# A nanobody against a Flavobacterium cystatin domain

The surface this nanobody covers centers on one face of a helix, where nonpolar side chains give way to polar and charged ones, and extends onto a neighboring strand and nearby loops. It belongs to a cystatin domain-containing protein from Flavobacterium. All structures and outcomes described here are computed, and none comes from an experiment.

Target sequence: MSNQTLASLEPIVGGWSEFQKLTVEDLLVFNKALEGYVGVKYTPTKVAIQIVAGTNYRFRCTASVPPYDDAYESVVKIIKPLEGDPYVVKITRI

Starting nanobody: DVQLVESGGGLVQPGGSLRLSCAASESISSFNAMAWYRQGPGEQRELVAVIGIWDITVYADSVKGRFTISRDNAKNMVYLLMSNLRPEDTAVYYCNRDGTPPWGQGTQVTVSS

Predicted complex (target, then binder):
């Protein structure tokens, strides 16, 4: 499974949140991390976060390959370090 | 650096509508995301709408259902259609790529009776 670093900075110490709707900030993180990813349309629908030194993300997405309408579910795991740009750790089809 | 020029602001009554425009100096088709921010009097700049890859959008709760972000990559334009405006929407509005400099001059929206 993914290699995640756990550190706490918020009231939810090292734990994962429930899956919830994306904030505007979450979408910016998602889009920045997916720079360079092409071909598959990942539409994030929910996100869970884990506060560490930075923030770890699990984006639940529907995924499809345009122009085809067939869709499947994936989880896109992203790390946003305290300094530097967010990046994709792993994409898992579910 | 991309230069961004916001326009379309003005004075409008509560319940009114405005369409803001953002002209970019270079192609925005290579940017995964564009966003609108606003800064009210004495306040920090806040993110209100994001349009990302595949034109997927997310809105701040305070504007959801009233604002629509869009873009036209061929024209290097980003838009914010604002409807049902409220006095608390009064702010200078800025477009930006990811919340980092450079910022444009912004466009003032004033919602007042």
């Amino acid at each position: 499974m993914s290699n995640q670093t756990l550190a706490s900075l918020e009231p939810i110490v090292g734990g994962w949140s429930e899956f919830q709707k994306l904030t505007v900030e979450d979408l910016l993180v998602f889009n920045k991390a997916l720079e360079g990813y092409v071909g598959v349309k990942y539409t994030p629908t929910k996100v869970a976060i884990q506060i560490v030194a930075g923030t770890n993300y699990r984006f639940r997405c529907t995924a499809s390959v345009p122009p085809y309408d067939d869709a499947y579910e994936s989880v896109v795991k992203i790390i946003k370090p305290l300094e530097g740009d967010p990046y994709v750790v792993k994409i898992t089809r579910i | 650096d991309v230069q961004l020029v916001e326009s379309g602001g003005g004075l409008v009554q509560p319940g009114g509508s405005l369409r803001l425009s953002c002209a970019a100096s270079e192609s925005i088709s290579s940017f995964n995301a564009m966003a609108w921010y606003r800064q009210g009097p004495g306040e920090q700049r806040e993110l209100v709408a994001v349009i990302g890859i595949w034109d997927i959008t997310v809105y701040a709760d305070s504007v959801k259902g009233r604002f629509t972000i869009s873009r036209d990559n061929a024209k290097n334009m980003v838009y914010l259609l604002m409807s049902n405006l409220r006095p608390e929407d009064t702010a200078v509005y800025y477009c930006n790529r990811d919340g980092t400099p450079p910022w444009g001059q912004g466009t003032q929206v004033t919602v007042s009776s």

Residues are numbered sequentially along each chain, not by an antibody scheme. Each step edits the nanobody and is judged against the best design so far.

## CDR1 and CDR2 around the target's Asn31

Step 1 makes I53M in CDR2, and computed binding goes up sharply. Ile53 touches the target only through a backbone hydrogen bond to Asn31. Met53 keeps that bond and also packs against the target's Asn31 and Leu34. Methionine is unbranched and flexible, which probably lets it reach helix surface that isoleucine misses. The edit is carried forward.

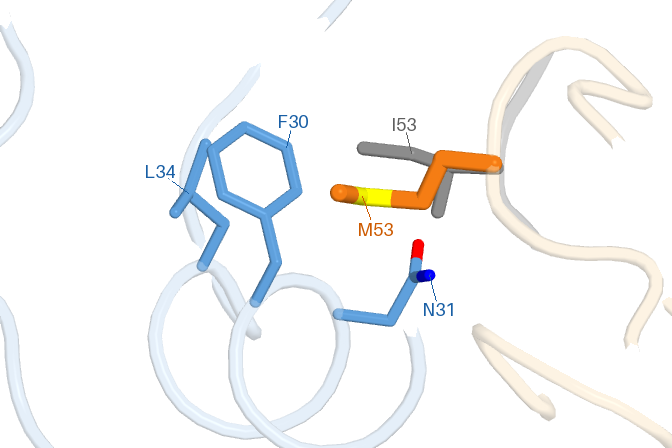
I53M beside the target's Phe30, Asn31 and Leu34, with the old side chain in gray, the new one in orange and target residues in blue. Throughout, dashed lines are the polar contacts of just the one model drawn; the text goes by what most predictions agree on, which may be fewer bonds.

Step 2 combines S29N in CDR1 with M53I and T57I in CDR2. Computed binding goes down by a large margin. Position 29 has no lasting contact either way, and position 57 only grazes the target's Leu27. Restoring Ile53 gives up the packing on Asn31 and Leu34, although the binder's Asp98 gains a salt bridge to the target's Lys32. Given step 1, losing methionine is the likeliest cause, and the set is dropped.

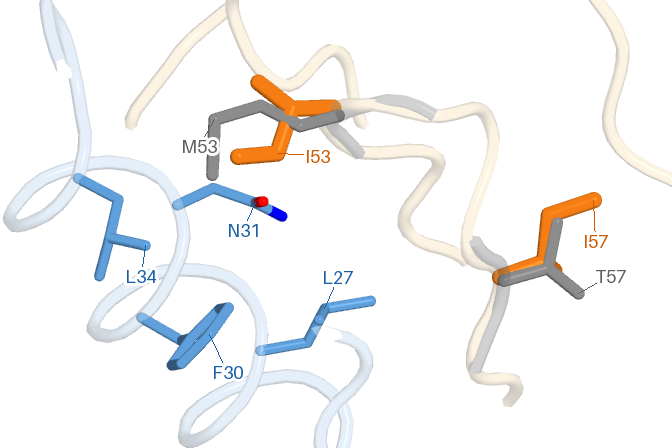
M53I and T57I, shown with the target's Leu27, Phe30, Asn31 and Leu34.

With F31Q in CDR1, step 3 sends computed binding up. Phe31 has no stable partner, whereas Gln31 hydrogen-bonds through its backbone to the target's Asn31 and also bonds to the backbone of the target's Gly36. The binder's Ile56 picks up packing on Leu27 and Pro44 as well. An amide seems to suit this loop because it can pair with exposed backbone groups, which a phenyl ring cannot do. Gln31 joins Met53 in the best design so far.

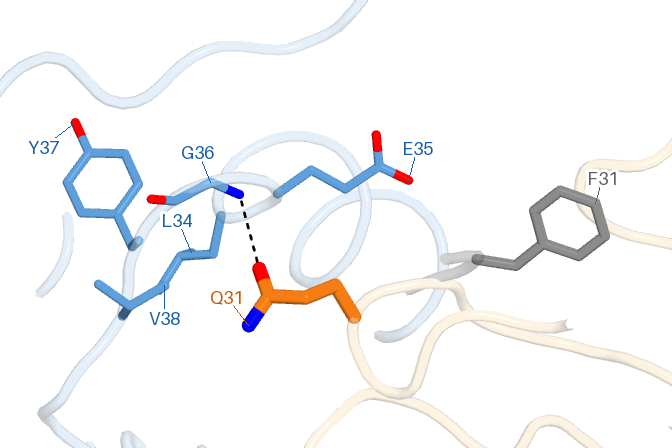
F31Q near target residues Leu34, Glu35, Gly36, Tyr37 and Val38, with the old binder laid onto the new pose.

## The nonpolar helix face and its borders

Step 4 tries V50W in CDR2, and computed binding goes down steeply. Val50 sits against the target's Val24, Leu27 and Leu28, a hydrophobic patch on the helix. The tryptophan variant yields no reliable pose, so its contacts are unknown. The indole is plausibly too large for a space that valine already fills.

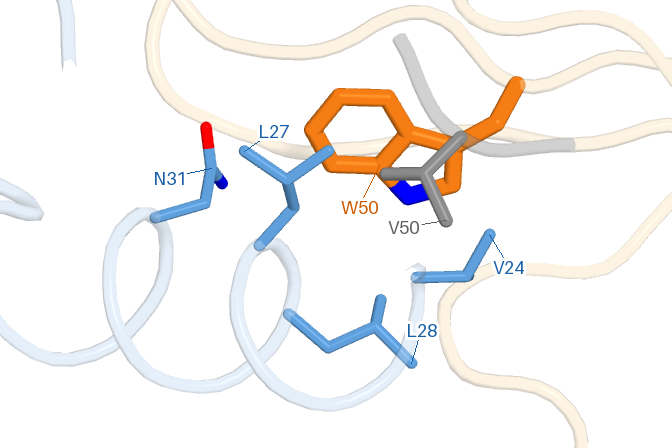
V50W with the target's Val24, Leu27, Leu28 and Asn31.

Computed binding also goes down in step 5, with V58I in CDR2. Val58 packs on the target's Leu22, Thr23, Val24 and Leu27, and Ile58 keeps all but Thr23. Farther away, the binder's Gln31 loses its backbone bond to Asn31 and Ile56 leaves Pro44. One extra methylene may be enough to shift how the nanobody sits, so valine stays.

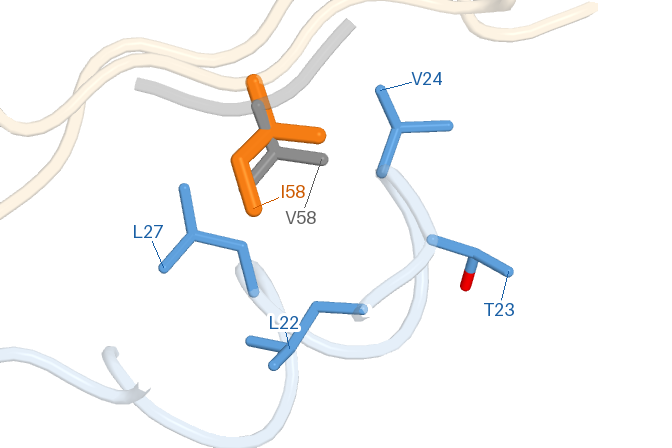
V58I among the target's Leu22, Thr23, Val24 and Leu27.

Step 6 brings together N32Y in CDR1 with M53Y and W54S in CDR2, and computed binding goes far down. The binder's Asn32 hydrogen-bonds to the target's Glu35, while Tyr32 merely brushes Asn31 and Glu35. Tyr53 keeps the backbone bond to Asn31 but packs on the target's Lys41 instead of the helix. Ser54 retains Lys41 and exchanges Pro66 for Thr43. The binder's Gln31 also loses its bond to Gly36, and Asp98 comes near the like-charged Glu35. The loss cannot be assigned to one edit, and none is kept.

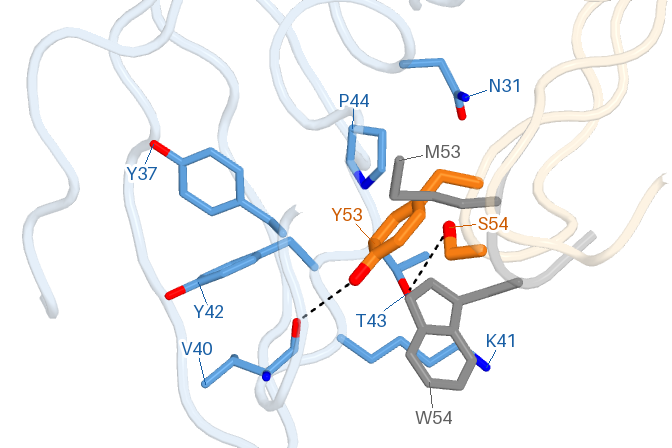
M53Y and W54S with the target's Asn31, Tyr37 and the stretch from Val40 to Pro44.

A33K in CDR1 is step 7, and it takes computed binding down heavily. The methyl group of the binder's Ala33 rests on the target's Asn31. With lysine there, the complex cannot be placed with confidence. A long, charged side chain probably has too little room this close to the helix.

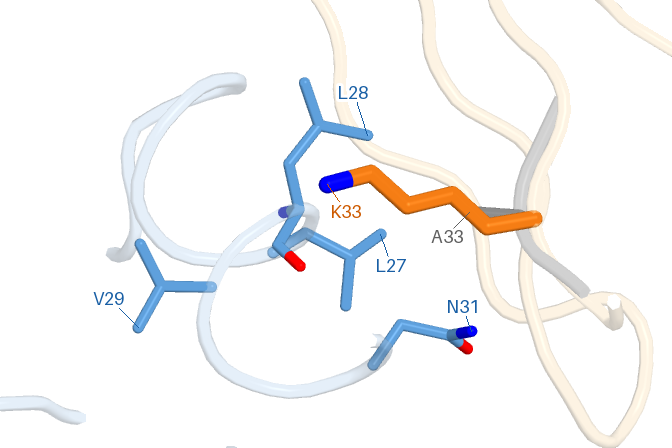
A33K near the target's Leu27, Leu28, Val29 and Asn31, with the variant laid onto the earlier design's pose.

Step 8 makes A33E, V50L and M53N, and computed binding goes down a long way. No dependable pose emerges. All three original residues pack on the target's helix: Ala33 on Asn31, Val50 on the hydrophobic patch, and Met53 on Asn31 and Leu34. Added charge, added bulk or lost reach could each contribute, so this step does not show whether Leu50 alone is tolerated. The design keeps its existing residues.

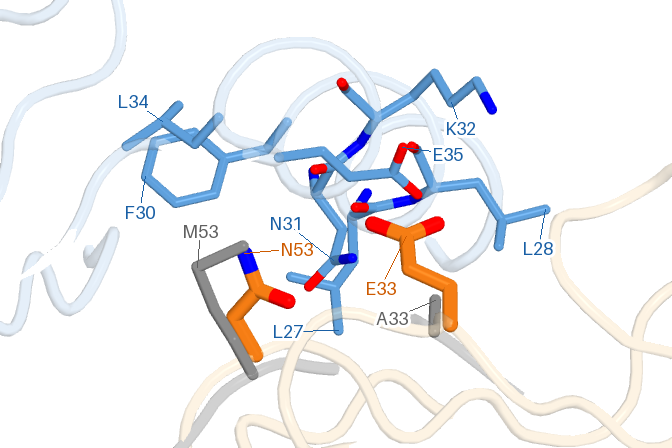
M53N and A33E with the target's Leu27, Leu28, Phe30, Asn31, Lys32, Leu34 and Glu35, the variant laid onto the earlier design's pose.

## CDR3 and the edge of CDR2

In step 9, S29N in CDR1 accompanies R97K and T100R in CDR3, and computed binding goes up. Position 29 again has no persistent contact. Arg97 by now only skims the target's Leu28, and Lys97 has no regular partner. Thr100 has none either, but Arg100 forms a salt bridge with the target's Asp85 and packs on Lys32, despite their shared positive charge. The binder's Met53 adds packing on Glu35, and Asp98 packs on Lys32 while lying near Glu35.

Arginine's reach to Asp85 is an attractive explanation, but no variant isolates it. All three edits enter the best design so far.

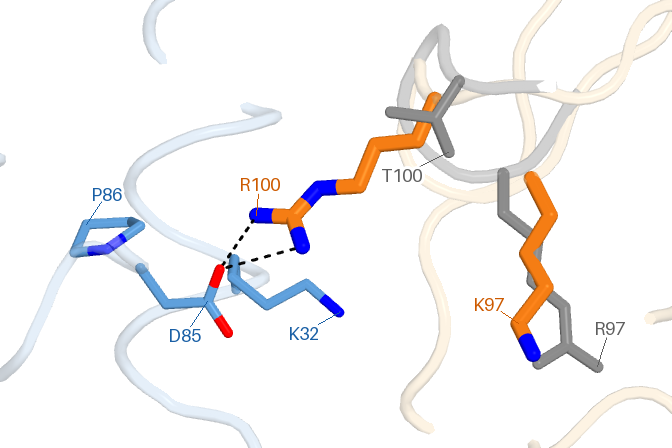
T100R and R97K, drawn with the target's Lys32, Asp85 and Pro86.

Step 10, T57F in CDR2, leaves computed binding about level. Threonine and phenylalanine both make only glancing contact with the target's Leu27. The ring apparently finds no additional surface to cover, and Thr57 is retained.

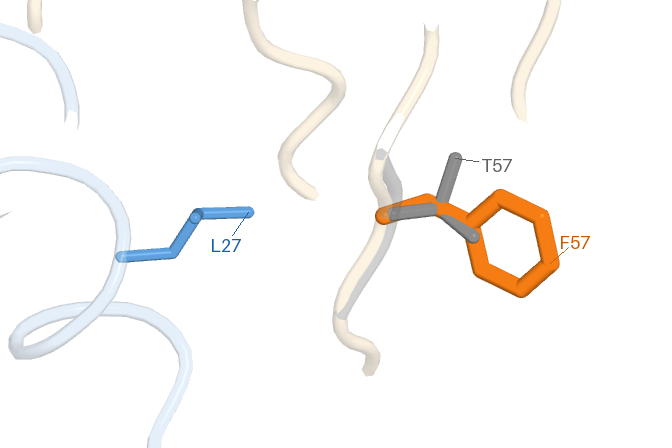
T57F next to the target's Leu27.

Step 11 introduces D98Y in CDR3, and computed binding goes down sharply. The binder's Asp98 packs on the target's Lys32 and forms a salt bridge with it, although the acidic Glu35 is close by. The tyrosine variant has no trustworthy pose. Either the missing charge or the bulk of the ring could be responsible.

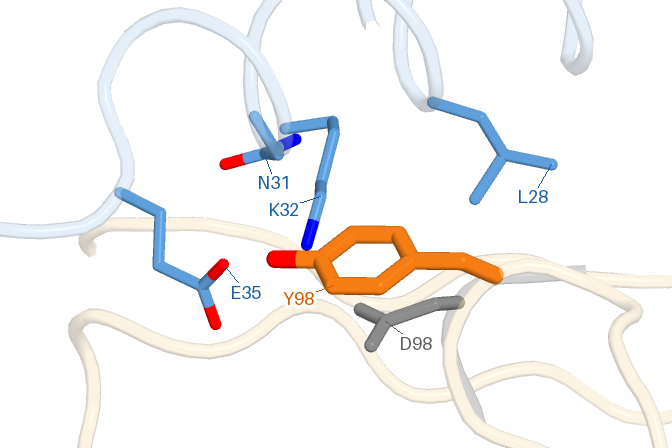
D98Y with the target's Leu28, Asn31, Lys32 and Glu35.

For D98V in step 12, computed binding again goes far down, and the pose is again uncertain. Valine is close to aspartate in size, so bulk is an unlikely explanation for both results. Both replacements remove the carboxylate that pairs with the target's Lys32, suggesting that this attraction outweighs any repulsion from Glu35. Asp98 stays.

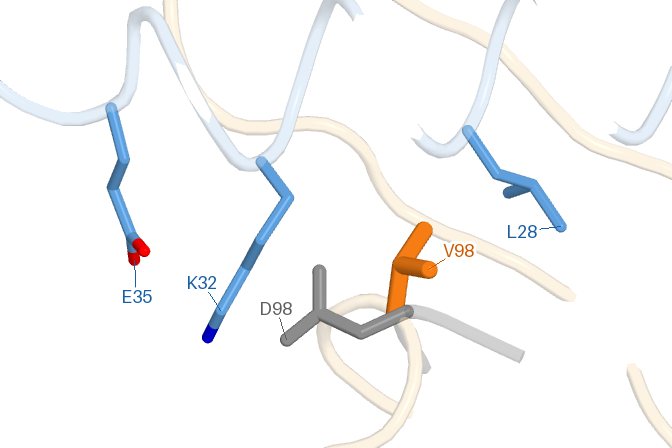
D98V beside the target's Leu28, Lys32 and Glu35.

## Along the helix and the adjacent strand

Step 13 tests V50R, which drives computed binding steeply down. Valine's packing on the target's Val24, Leu27 and Leu28 gives way to a complex with no well-defined pose. As with tryptophan, size is a likely problem, and arginine would also bring a charge onto a nonpolar patch.

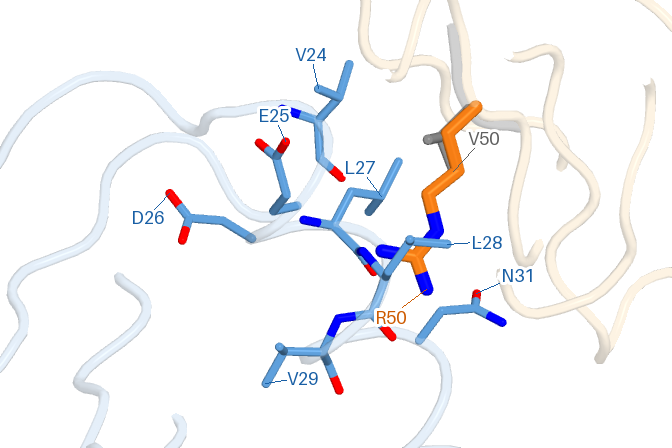
V50R with the target's Val24 through Val29 and Asn31, the variant laid onto the earlier design's pose.

With N32L in CDR1, step 14 sees computed binding go down. Leu32 packs on the target's Glu35 but cannot make the hydrogen bond that Asn32 supplies. Elsewhere, the binder's Met53 loses its packing on Glu35, Ile56 on Pro44 and Asp98 on Lys32. Since the two side chains are similar in size, the amide is probably what matters, and it is kept.

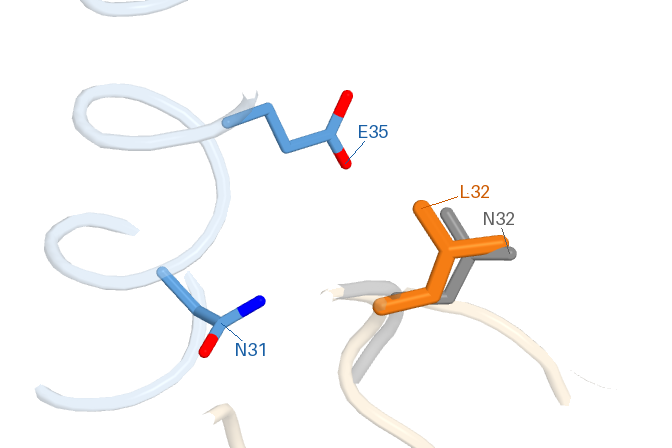
N32L near the target's Asn31 and Glu35.

Step 15 makes A33P, and computed binding goes down by a wide margin. Pro33 still packs on the target's Asn31, as alanine does. However, the binder's Gln31 loses its hydrogen bonds to Asn31 and Gly36, and Met53 comes off Glu35. Proline restricts the backbone and lacks an amide hydrogen, so it may distort CDR1. Together with the lysine result, this suggests that the site needs a small residue with an ordinary backbone.

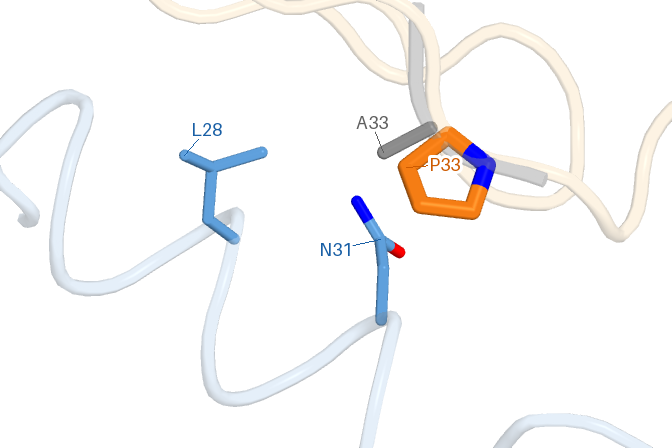
A33P against the target's Leu28 and Asn31.

Computed binding is essentially unchanged by Y59R in CDR2, step 16. Either side chain lies at the very fringe of the target's Val24. The position seems too peripheral for the change in chemistry to matter, and Tyr59 remains.

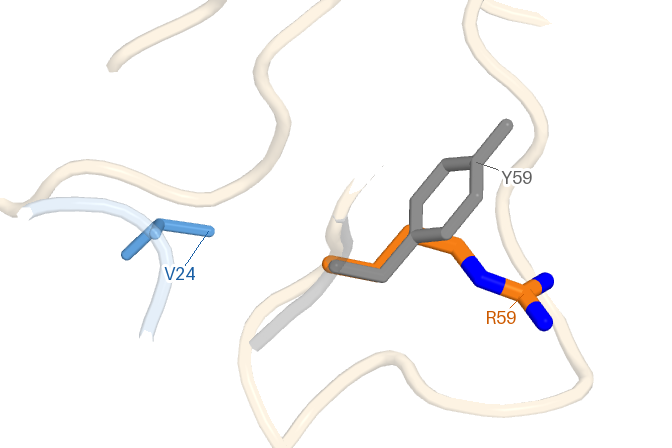
Y59R alongside the target's Val24.

Step 17 makes W54Q in CDR2, and computed binding goes down. Trp54 packs on both Lys41 in the target's strand and Pro66 in a loop, while Gln54 reaches only Lys41. The binder's Met53 and Ile56 also lose their packing on Glu35 and Pro44, respectively. The broad indole probably spans a gap that smaller residues cannot, consistent with Ser54 also missing Pro66 in step 6. Tryptophan stays.

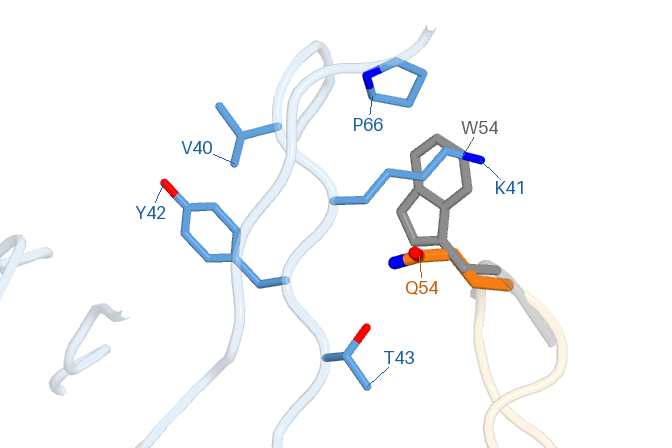
W54Q with the target's Val40, Lys41, Tyr42, Thr43 and Pro66.

Under V50Y in step 18, computed binding goes down severely. No credible pose replaces the one in which Val50 meets the target's Val24, Leu27 and Leu28. Tyrosine, tryptophan and arginine differ in chemistry but are all much larger than valine, which points to limited space as the common cause.

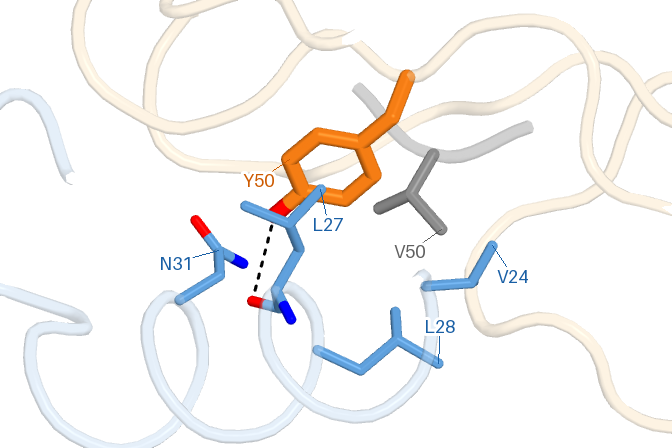
V50Y facing the target's Val24, Leu27, Leu28 and Asn31.

## The assembled interface

The best design overall is the one from step 9, carrying S29N, F31Q, I53M, R97K and T100R. Its computed binding is far above that of the starting nanobody, and its interface is predicted with confidence.

Final nanobody: DVQLVESGGGLVQPGGSLRLSCAASESINSQNAMAWYRQGPGEQRELVAVIGMWDITVYADSVKGRFTISRDNAKNMVYLLMSNLRPEDTAVYYCNKDGRPPWGQGTQVTVSS

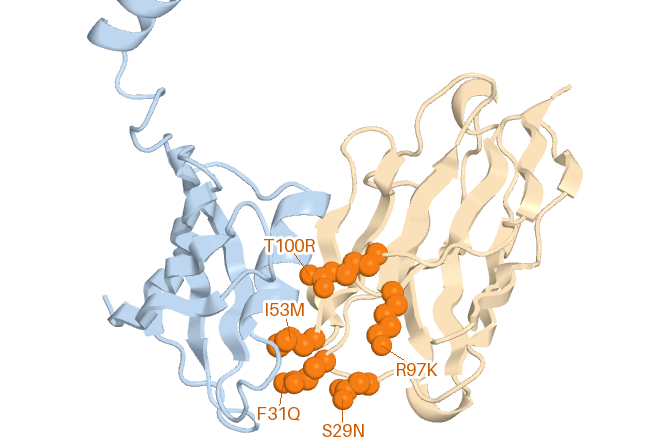
The whole final complex, with the target in pale blue, the binder in pale orange and side chains that differ from the start as orange spheres.

## What this target wants from a binder

On the target's hydrophobic patch of Val24, Leu27 and Leu28, the predictions favor compact nonpolar side chains, namely valine at binder positions 50 and 58. The binder's Leu47 and Ile56 extend this packing, and its Asp61 pairs with the target's Lys21, though none of those three is varied here.

Around the target's Asn31, the predictions favor a small alanine at binder position 33 and a flexible methionine at 53 that reaches Leu34. They also favor amides in CDR1: Gln31 bonds to the backbone of the target's Gly36 and Tyr37 in the final model, and Asn32 bonds to Glu35. A broad aromatic residue at binder position 54 covers the target's Lys41 and Pro66.

In CDR3, the predictions favor an acidic residue at 98 opposite the target's Lys32. Arginine at 100 reaching Asp85 is promising, but its support comes only from a combined edit. Binder positions 57 and 59 appear indifferent to the replacements tried.

The changes to avoid, by these predictions, are large side chains at binder position 50, extra bulk at 58, lysine or proline at 33, isoleucine at 53, a smaller residue at 54, and loss of the amide at 32 or the negative charge at 98.